Interviewer: The target is 4a-hydroxytetrahydrobiopterin dehydratase from Burkholderiales.

Target sequence: MKLQPTDVQLAMTSLTGWTLDTHAQHHTPCLSKSWALPSFEAAVTRFNQIAQLAQAQDHHPEVLSSYTQLQVRIWTHDAAGLTHKDFTLAQAIDQLSTTP

Starting minibinder: SSEKFGEAYGERARKLYELIIEHPEVFERLAKELRKSKKSSDKKIEILRKELRKNGIDIEKELGLKEEEIENRAGIVVLNLENSSFLKEVLASR

Co-folded model of the target and the binder:
Amino acid sequence: MKLQPTDVQLAMTSLTGWTLDTHAQHHTPCLSKSWALPSFEAAVTRFNQIAQLAQAQDHHPEVLSSYTQLQVRIWTHDAAGLTHKDFTLAQAIDQLSTTP
Amino acid sequence: SSEKFGEAYGERARKLYELIIEHPEVFERLAKELRKSKKSSDKKIEILRKELRKNGIDIEKELGLKEEEIENRAGIVVLNLENSSFLKEVLASR
């Protein structure tokens, strides 16, 4: 069961630097955030940190990696939209950003 | 104010605002517990609902939630309480 639009608006206030987007291929709302890391190694490290969080929460994002650029998109596939699990993962990822 | 909060985030958010203002110490204790917990999101939702019910608060009825909405809305409440800025801003505006 996906969140209502006003629920999404409130939940977005708990995140930093995430945008609400529409996935071009799946046509669903998704949370999106991008990083330009200082090196390829930093991008790999950030991806591995995100992967560990996703595995611990059993909720997995779409990740696009191109050299030092990393983009994450999060949505709940079987809800065809956003659920609290999407925001829980996004918030955990934000905590990585504040803990260098 | 609750009216401005409802205009921005909807009636359910307005009701949550009012509930926090009516029970500030309950939500402050709950927020501290949730922020220190390393449990899964499902377990944190259980903690939220159980602790509120112990204090006479049925969040499903207070927010007017259908059964299929309960997990999602309780999960958003957990996220809001884990965000220390949210609770501080609500209580400062009372």
């Amino acid at each position: 069961m996906k969140l209502q639009p006003t629920d999404v608006q409130l939940a977005m206030t708990s995140l930093t630097g995430w945008t609400l987007d529409t996935h071009a291929q799946h046509h669903t709302p998704c949370l999106s955030k991008s990083w330009a890391l200082p090196s390829f190694e930093a991008a790999v490290t950030r991806f591995n940190q995100i992967a560990q969080l996703a595995q611990a929460q059993d909720h997995h994002p779409e990740v696009l990696s191109s050299y030092t650029q990393l983009q994450v998109r999060i949505w709940t596939h079987d809800a065809a939209g956003l659920t609290h699990k999407d925001f829980t993962l996004a918030q955990a990822i934000d905590q990585l950003s504040t803990t260098p | 104010s609750s009216e401005k909060f409802g205009e921005a985030y909807g009636e359910r958010a307005r009701k949550l605002y009012e509930l926090i203002i009516e029970h500030p110490e309950v939500f402050e204790r709950l927020a501290k517990e949730l922020r220190k917990s390393k449990k899964s999101s499902d377990k944190k939702i259980e903690i939220l609902r159980k602790e509120l019910r112990k204090n006479g608060i049925d969040i499903e009825k207070e927010l007017g939630l259908k059964e299929e909405e309960i997990e999602n809305r309780a999960g958003i409440v957990v996220l809001n309480l884990e965000n220390s800025s949210f609770l501080k801003e609500v209580l400062a505006s009372r």

All structures and binding outcomes here are computed predictions, not measurements.

What do N72->D in the binder's helix 6 and N83->S in the following loop do?

Designer: Predicted affinity stays about the same, so the starting design remains the reference. Aspartate resembles asparagine in shape and keeps the hydrogen bonds to the target's M1 and H84. The shorter serine gives up contact with the target's S14.

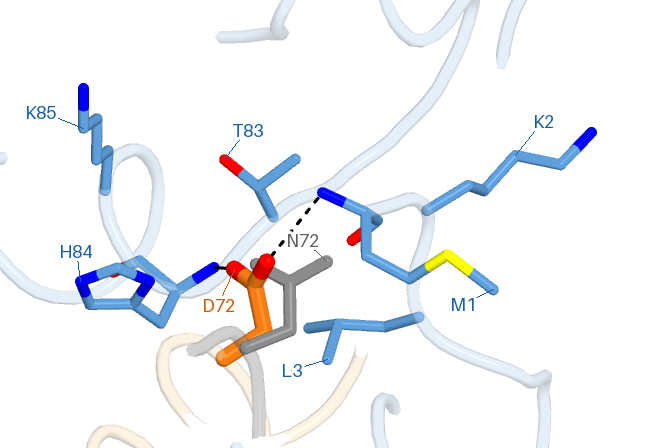
N72->D is shown near target M1, L3 and H84, with the old side chain gray, the new one orange and target residues blue. Dashes in these pictures mark polar contacts in a single prediction; the text counts only contacts that most of the models share.

Interviewer: What about D42->L, in the binder's helix 4?

Designer: That variant is a far poorer predicted binder, and it is dropped. D42 only grazes the target's H84, yet with leucine no reliable binding arrangement emerges. The contacts don't explain so large a loss.

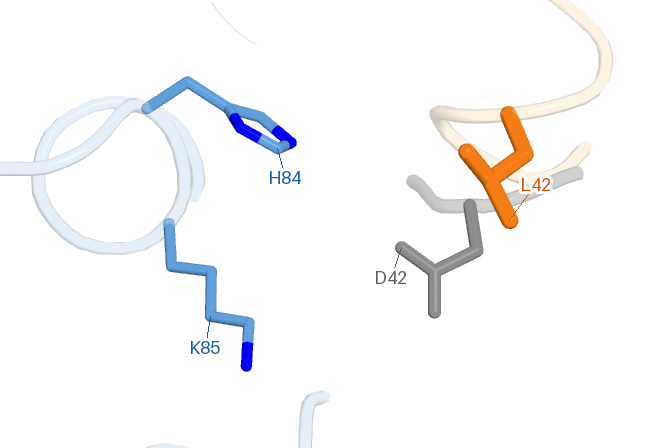
D42->L is shown with target H84 and K85.

Interviewer: How does R12->F, in the binder's helix 2, fare?

Designer: It is predicted to improve binding, and this variant becomes the reference. Arginine hardly reaches the target's Q4 and D7, whereas phenylalanine rests against its L10. Binder A13 and I76 also gain contact with that leucine, and I76 leaves target H84 while picking up D7. Covering an exposed leucine with nonpolar side chains probably accounts for the gain.

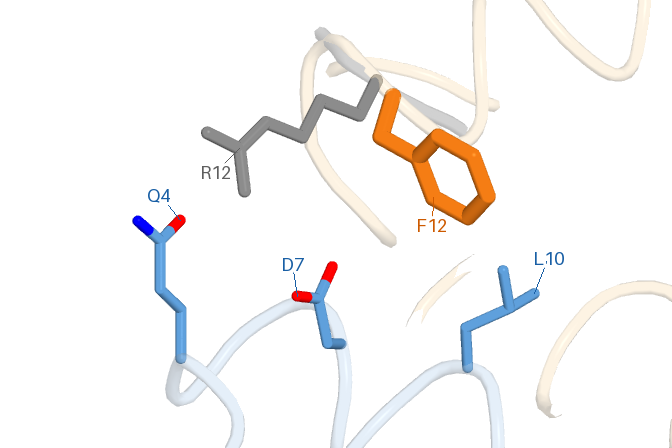
R12->F is shown with target Q4, D7 and L10.

Interviewer: And E82->K, in the binder's helix 6?

Designer: Predicted affinity increases, so K82 joins F12 in the reference. Glutamate only brushes the target's Q91, while lysine forms a hydrogen bond with it. Its longer reach and ability to donate to the glutamine's oxygen may be what helps.

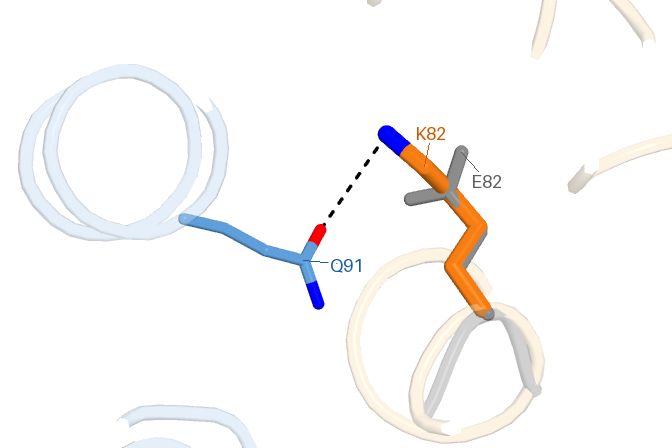
E82->K is shown beside target Q91.

Interviewer: What if F12->R restores the binder's original arginine?

Designer: Predicted affinity decreases sharply, and F12 stays. Without the ring against the target's L10, the binder has no dependable placement. That supports the idea that this spot favors a hydrophobic side chain over a charged one.

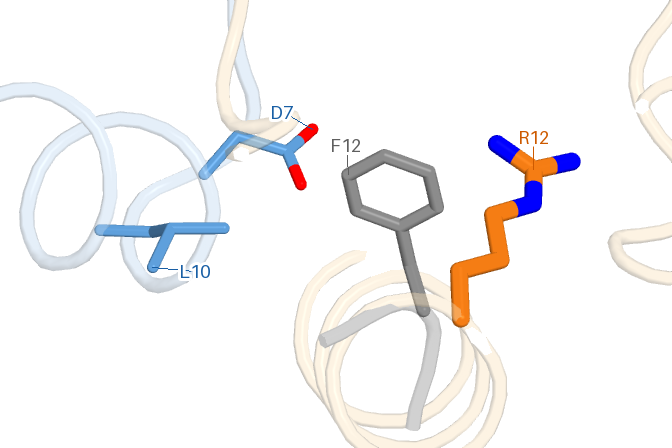
F12->R is laid onto the earlier design's pose, near target D7 and L10.

Interviewer: What comes of pairing A13->F with N72->F in the binder?

Designer: The variant is expected to be a much weaker binder and is set aside. Its position on the target becomes uncertain. In the reference, A13 lightly touches target L10, while N72 hydrogen-bonds to the backbone of target M1 and H84. A phenylalanine side chain cannot make those bonds, and either ring might crowd the interface, so neither substitution can be blamed alone.

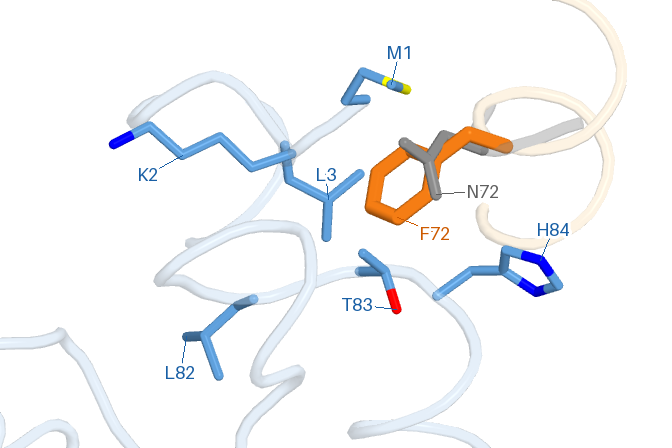
N72->F is laid onto the earlier design's pose, near target M1, L3 and H84.

Interviewer: What does R73->Y do in the binder's helix 6?

Designer: It is predicted to impair binding severely, so R73 is kept. Arginine forms a salt bridge with the target's D7. Tyrosine hydrogen-bonds to that aspartate and lies against it and target L3, but brings no positive charge. Binder I76 also loses target D7, and new contacts made by I76 and L79 apparently fail to compensate.

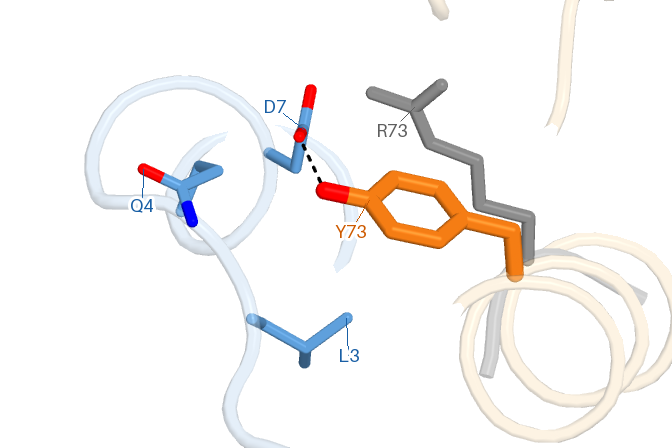
R73->Y is shown with target L3, Q4 and D7.

Interviewer: Suppose R73->Y comes with I76->L, a turn along the same helix?

Designer: This too is a far poorer predicted binder, and the reference stands. A hydrogen bond again replaces the salt bridge to target D7. Leucine keeps the isoleucine's contacts with target L3 and D7 but misses L10. Binder F12 also loses that leucine, though F86 gains it, and hydrogen bonds to target H84 and T13 disappear. With both substitutions present, the share due to I76->L is unclear.

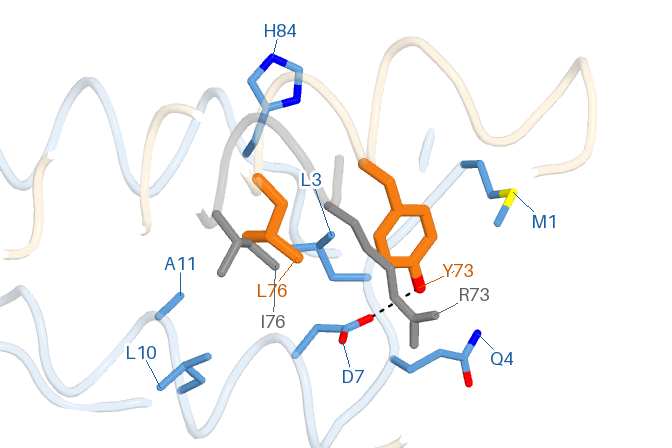
I76->L and R73->Y are shown with target L3, D7, L10 and H84.

Interviewer: How about N80->L in the binder's helix 6, with N83->K in the loop?

Designer: Together they are predicted to boost binding, and both enter the reference. The asparagines made hydrogen bonds to the target's L10 and T13. Those go, but L80 still sits against target L10, and K83 against target S14. A more hydrophobic surround for the target's leucine may outweigh the lost bonds, although neither substitution is tested alone.

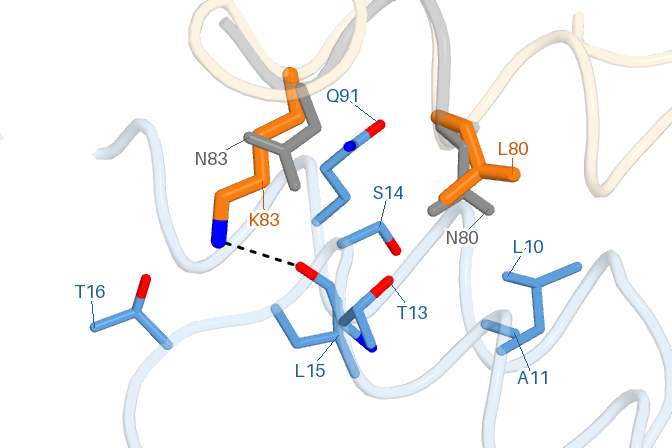
N80->L and N83->K are shown with target L10, T13 and S14.

Interviewer: What happens with G10->I in a binder loop and L79->Y in helix 6?

Designer: Predicted affinity decreases steeply, and neither is kept. No convincing complex emerges. Binder L79 normally nestles against the target's F87, T88 and Q91, where tyrosine may be too large. Binder G10 scarcely meets target T6, but glycine can allow a turn that isoleucine resists. Either could be responsible.

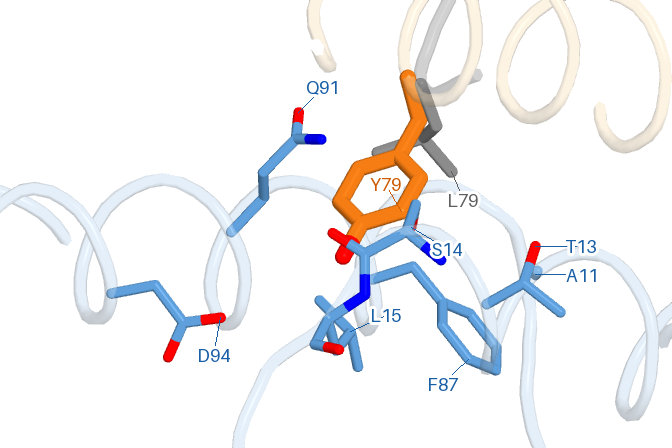
L79->Y is laid onto the earlier design's pose, near target S14, F87 and Q91.

Interviewer: And R73->Y alongside E89->A, in the binder's helix 7?

Designer: The pair is predicted to diminish binding, leaving the reference as it is. Binder position 89 has no lasting target contact either way. Binder K82 gains contact with target Q91, but the salt bridge to target D7 goes, and binder I76 trades target D7 and L10 for H84. Every variant with this tyrosine loses ground, which suggests that the arginine's charge matters.

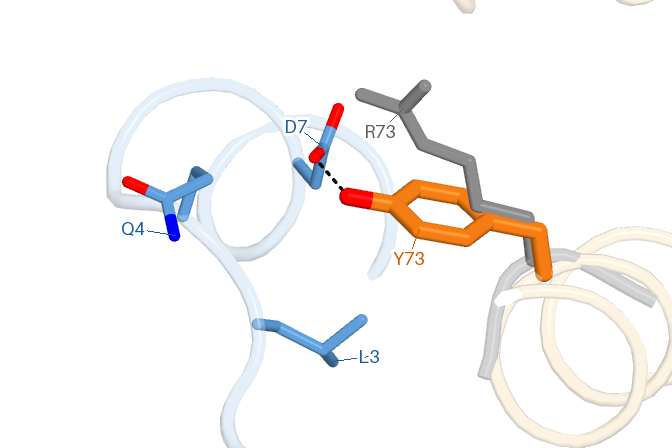
R73->Y is shown beside target L3, Q4 and D7.

Interviewer: What about the neighboring binder substitutions L79->F and L80->K?

Designer: That variant is expected to be a far weaker binder, so both leucines stay. They cover the target's F87, T88, Q91 and L10, whereas neither replacement holds a steady contact. The binder shifts position, and its I76 loses target D7 and L10. Extra bulk at 79, a charge at 80, or both may disrupt the fit.

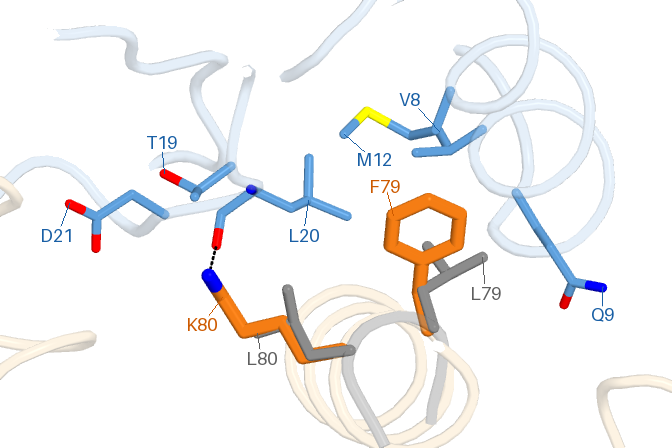
L79->F and L80->K are shown with the old binder laid onto the new pose, near target V8, Q9, M12 and L20.

Interviewer: How does K83->Y in the binder's loop turn out?

Designer: It is predicted to diminish binding greatly and is not carried forward. Lysine lies against the target's S14, but tyrosine reaches to its Q91 and Q95 instead. Binder S84 takes over the S14 contact, and binder L79 loses its backbone hydrogen bond to target Q91. The ring may be disturbing how the end of helix 6 sits.

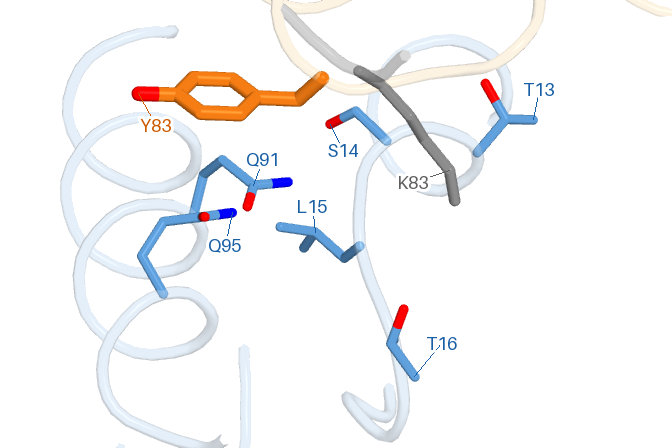
K83->Y is shown with target S14, Q91 and Q95.

Interviewer: What does E69->H do, early in the binder's helix 6?

Designer: Predicted binding is essentially unchanged, so the reference keeps E69. Glutamate has no consistent partner on the target. Histidine meets the target's Q4, but that extra contact seems to bring no net benefit.

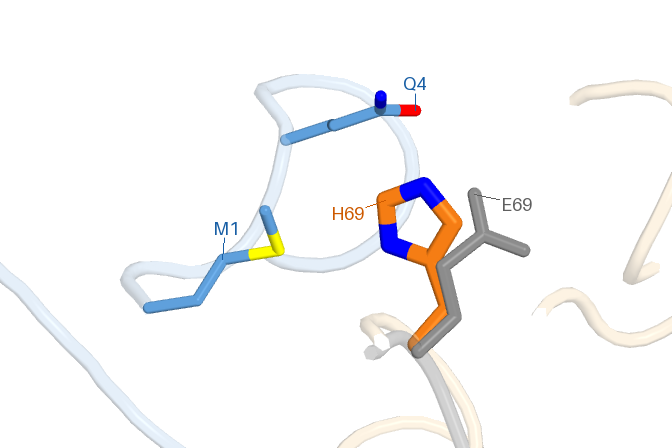
E69->H is shown with target M1 and Q4.

Interviewer: And I76->K, in the middle of that helix?

Designer: The result is a much poorer predicted binder, and it is discarded. Isoleucine fits among the target's L3, D7 and L10, while the lysine variant finds no well-defined placement. Even with an aspartate nearby, burying a charge between the leucines is probably costly.

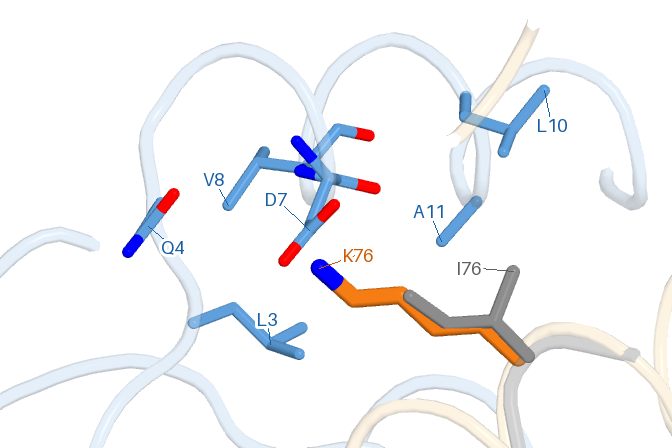
I76->K is laid onto the earlier design's pose, near target L3, D7 and L10.

Interviewer: What about I76->W at the same position?

Designer: Predicted affinity again decreases sharply, and I76 stays. The modeled complex is too uncertain to assign new contacts. Tryptophan is largely nonpolar but much bigger, so the space by the target's L3, D7 and L10 seems to restrict size as well as charge.

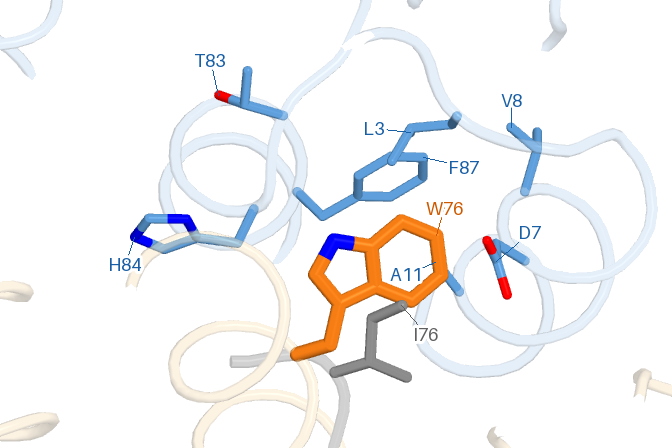
I76->W is shown with target L3, D7, A11 and H84.

Interviewer: How does the binder respond to K83->L?

Designer: Its predicted affinity is about level with the reference, which keeps K83. Leucine leans on the target's S14 just as lysine does. That suggests a positive charge is unnecessary here, and an aliphatic chain can serve as well.

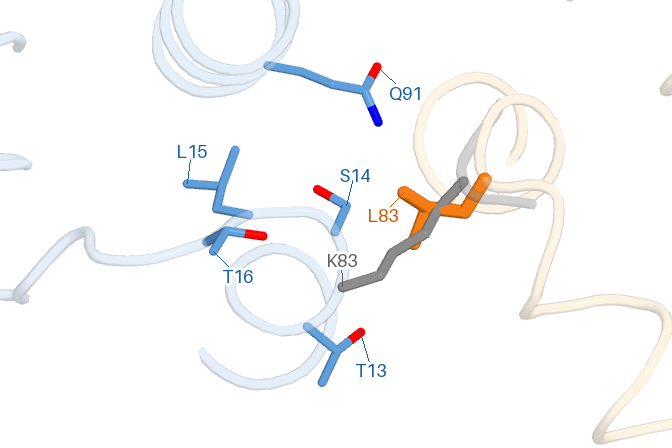
K83->L is shown with target T13, S14 and T16.

Interviewer: What follows from E69->F in the binder's helix 6?

Designer: It is predicted to impair binding, so E69 remains. Phenylalanine adds a contact with the target's Q4 that glutamate lacks. Histidine makes that contact without a penalty, so contacts alone don't explain the loss. A wholly nonpolar ring may be less suited to this polar edge.

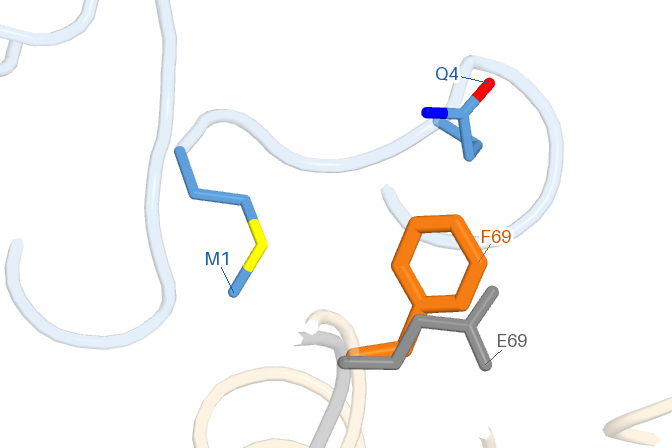
E69->F is shown beside target M1 and Q4.

Interviewer: And N72->H, a turn further along?

Designer: That variant is expected to be a weaker binder, and N72 is retained. Asparagine hydrogen-bonds to the backbone of the target's M1 and H84 and rests on its L3, while histidine only skims these residues. Binder E71 also loses its hydrogen bond to target H84, although binder K83 gains one to target T16. The ring probably cannot match the smaller amide's bonding geometry.

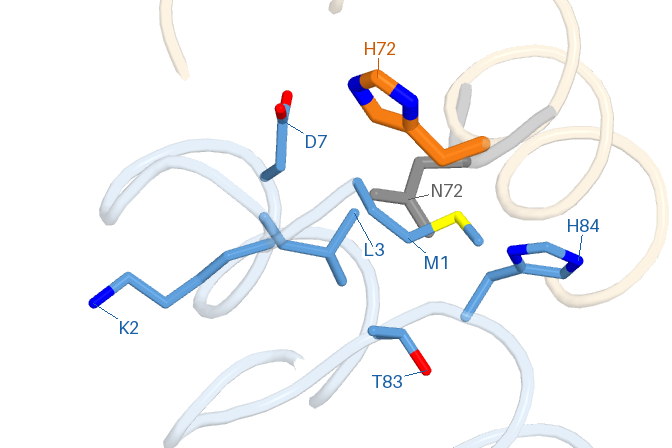
N72->H is shown with target M1, L3 and H84.

Interviewer: Which design comes out best overall?

Designer: The one carrying R12->F, N80->L, E82->K and N83->K. It is a far better predicted binder than the start, and its interface is modeled with confidence.

Final sequence: SSEKFGEAYGEFARKLYELIIEHPEVFERLAKELRKSKKSSDKKIEILRKELRKNGIDIEKELGLKEEEIENRAGIVVLLLKKSSFLKEVLASR

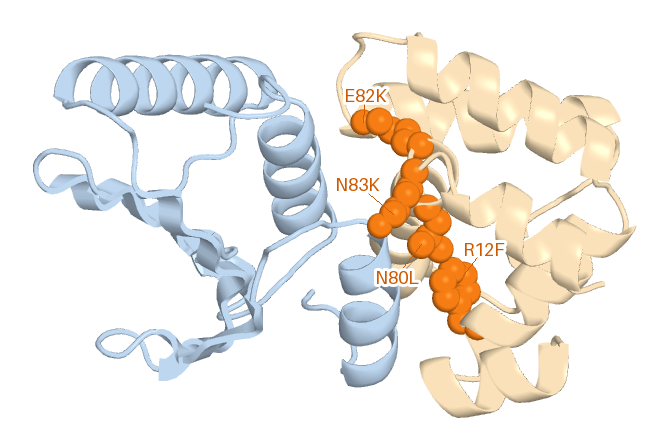
The whole final complex is shown with the target pale blue, the binder pale orange and the side chains that differ from the start as orange spheres.

Interviewer: So what does this target want from a binder?

Designer: The predictions favor a hydrophobic cluster around the target's L10, supplied by binder F5, Y9, F12, A13, I76 and L80. Along helix 6, they favor a medium-sized nonpolar residue at 76, leucine at 79 against target F87, T88 and Q91, and arginine at 73 to pair with target D7. Binder position 72 suits a compact polar side chain that reaches the backbone of target M1 and H84, with binder E71 also bonding to that histidine.

Lysine is favored over glutamate at binder position 82, though its bond to target Q91 does not persist in the final model. At 83, lysine or leucine serves against target S14. The predictions argue against charge or great bulk at 76, arginine at 12, tyrosine at 73 or 83, rings at 72, phenylalanine at 69 and leucine at 42. Aromatics at 79 and lysine at 80 also look risky, though that evidence comes only from paired substitutions.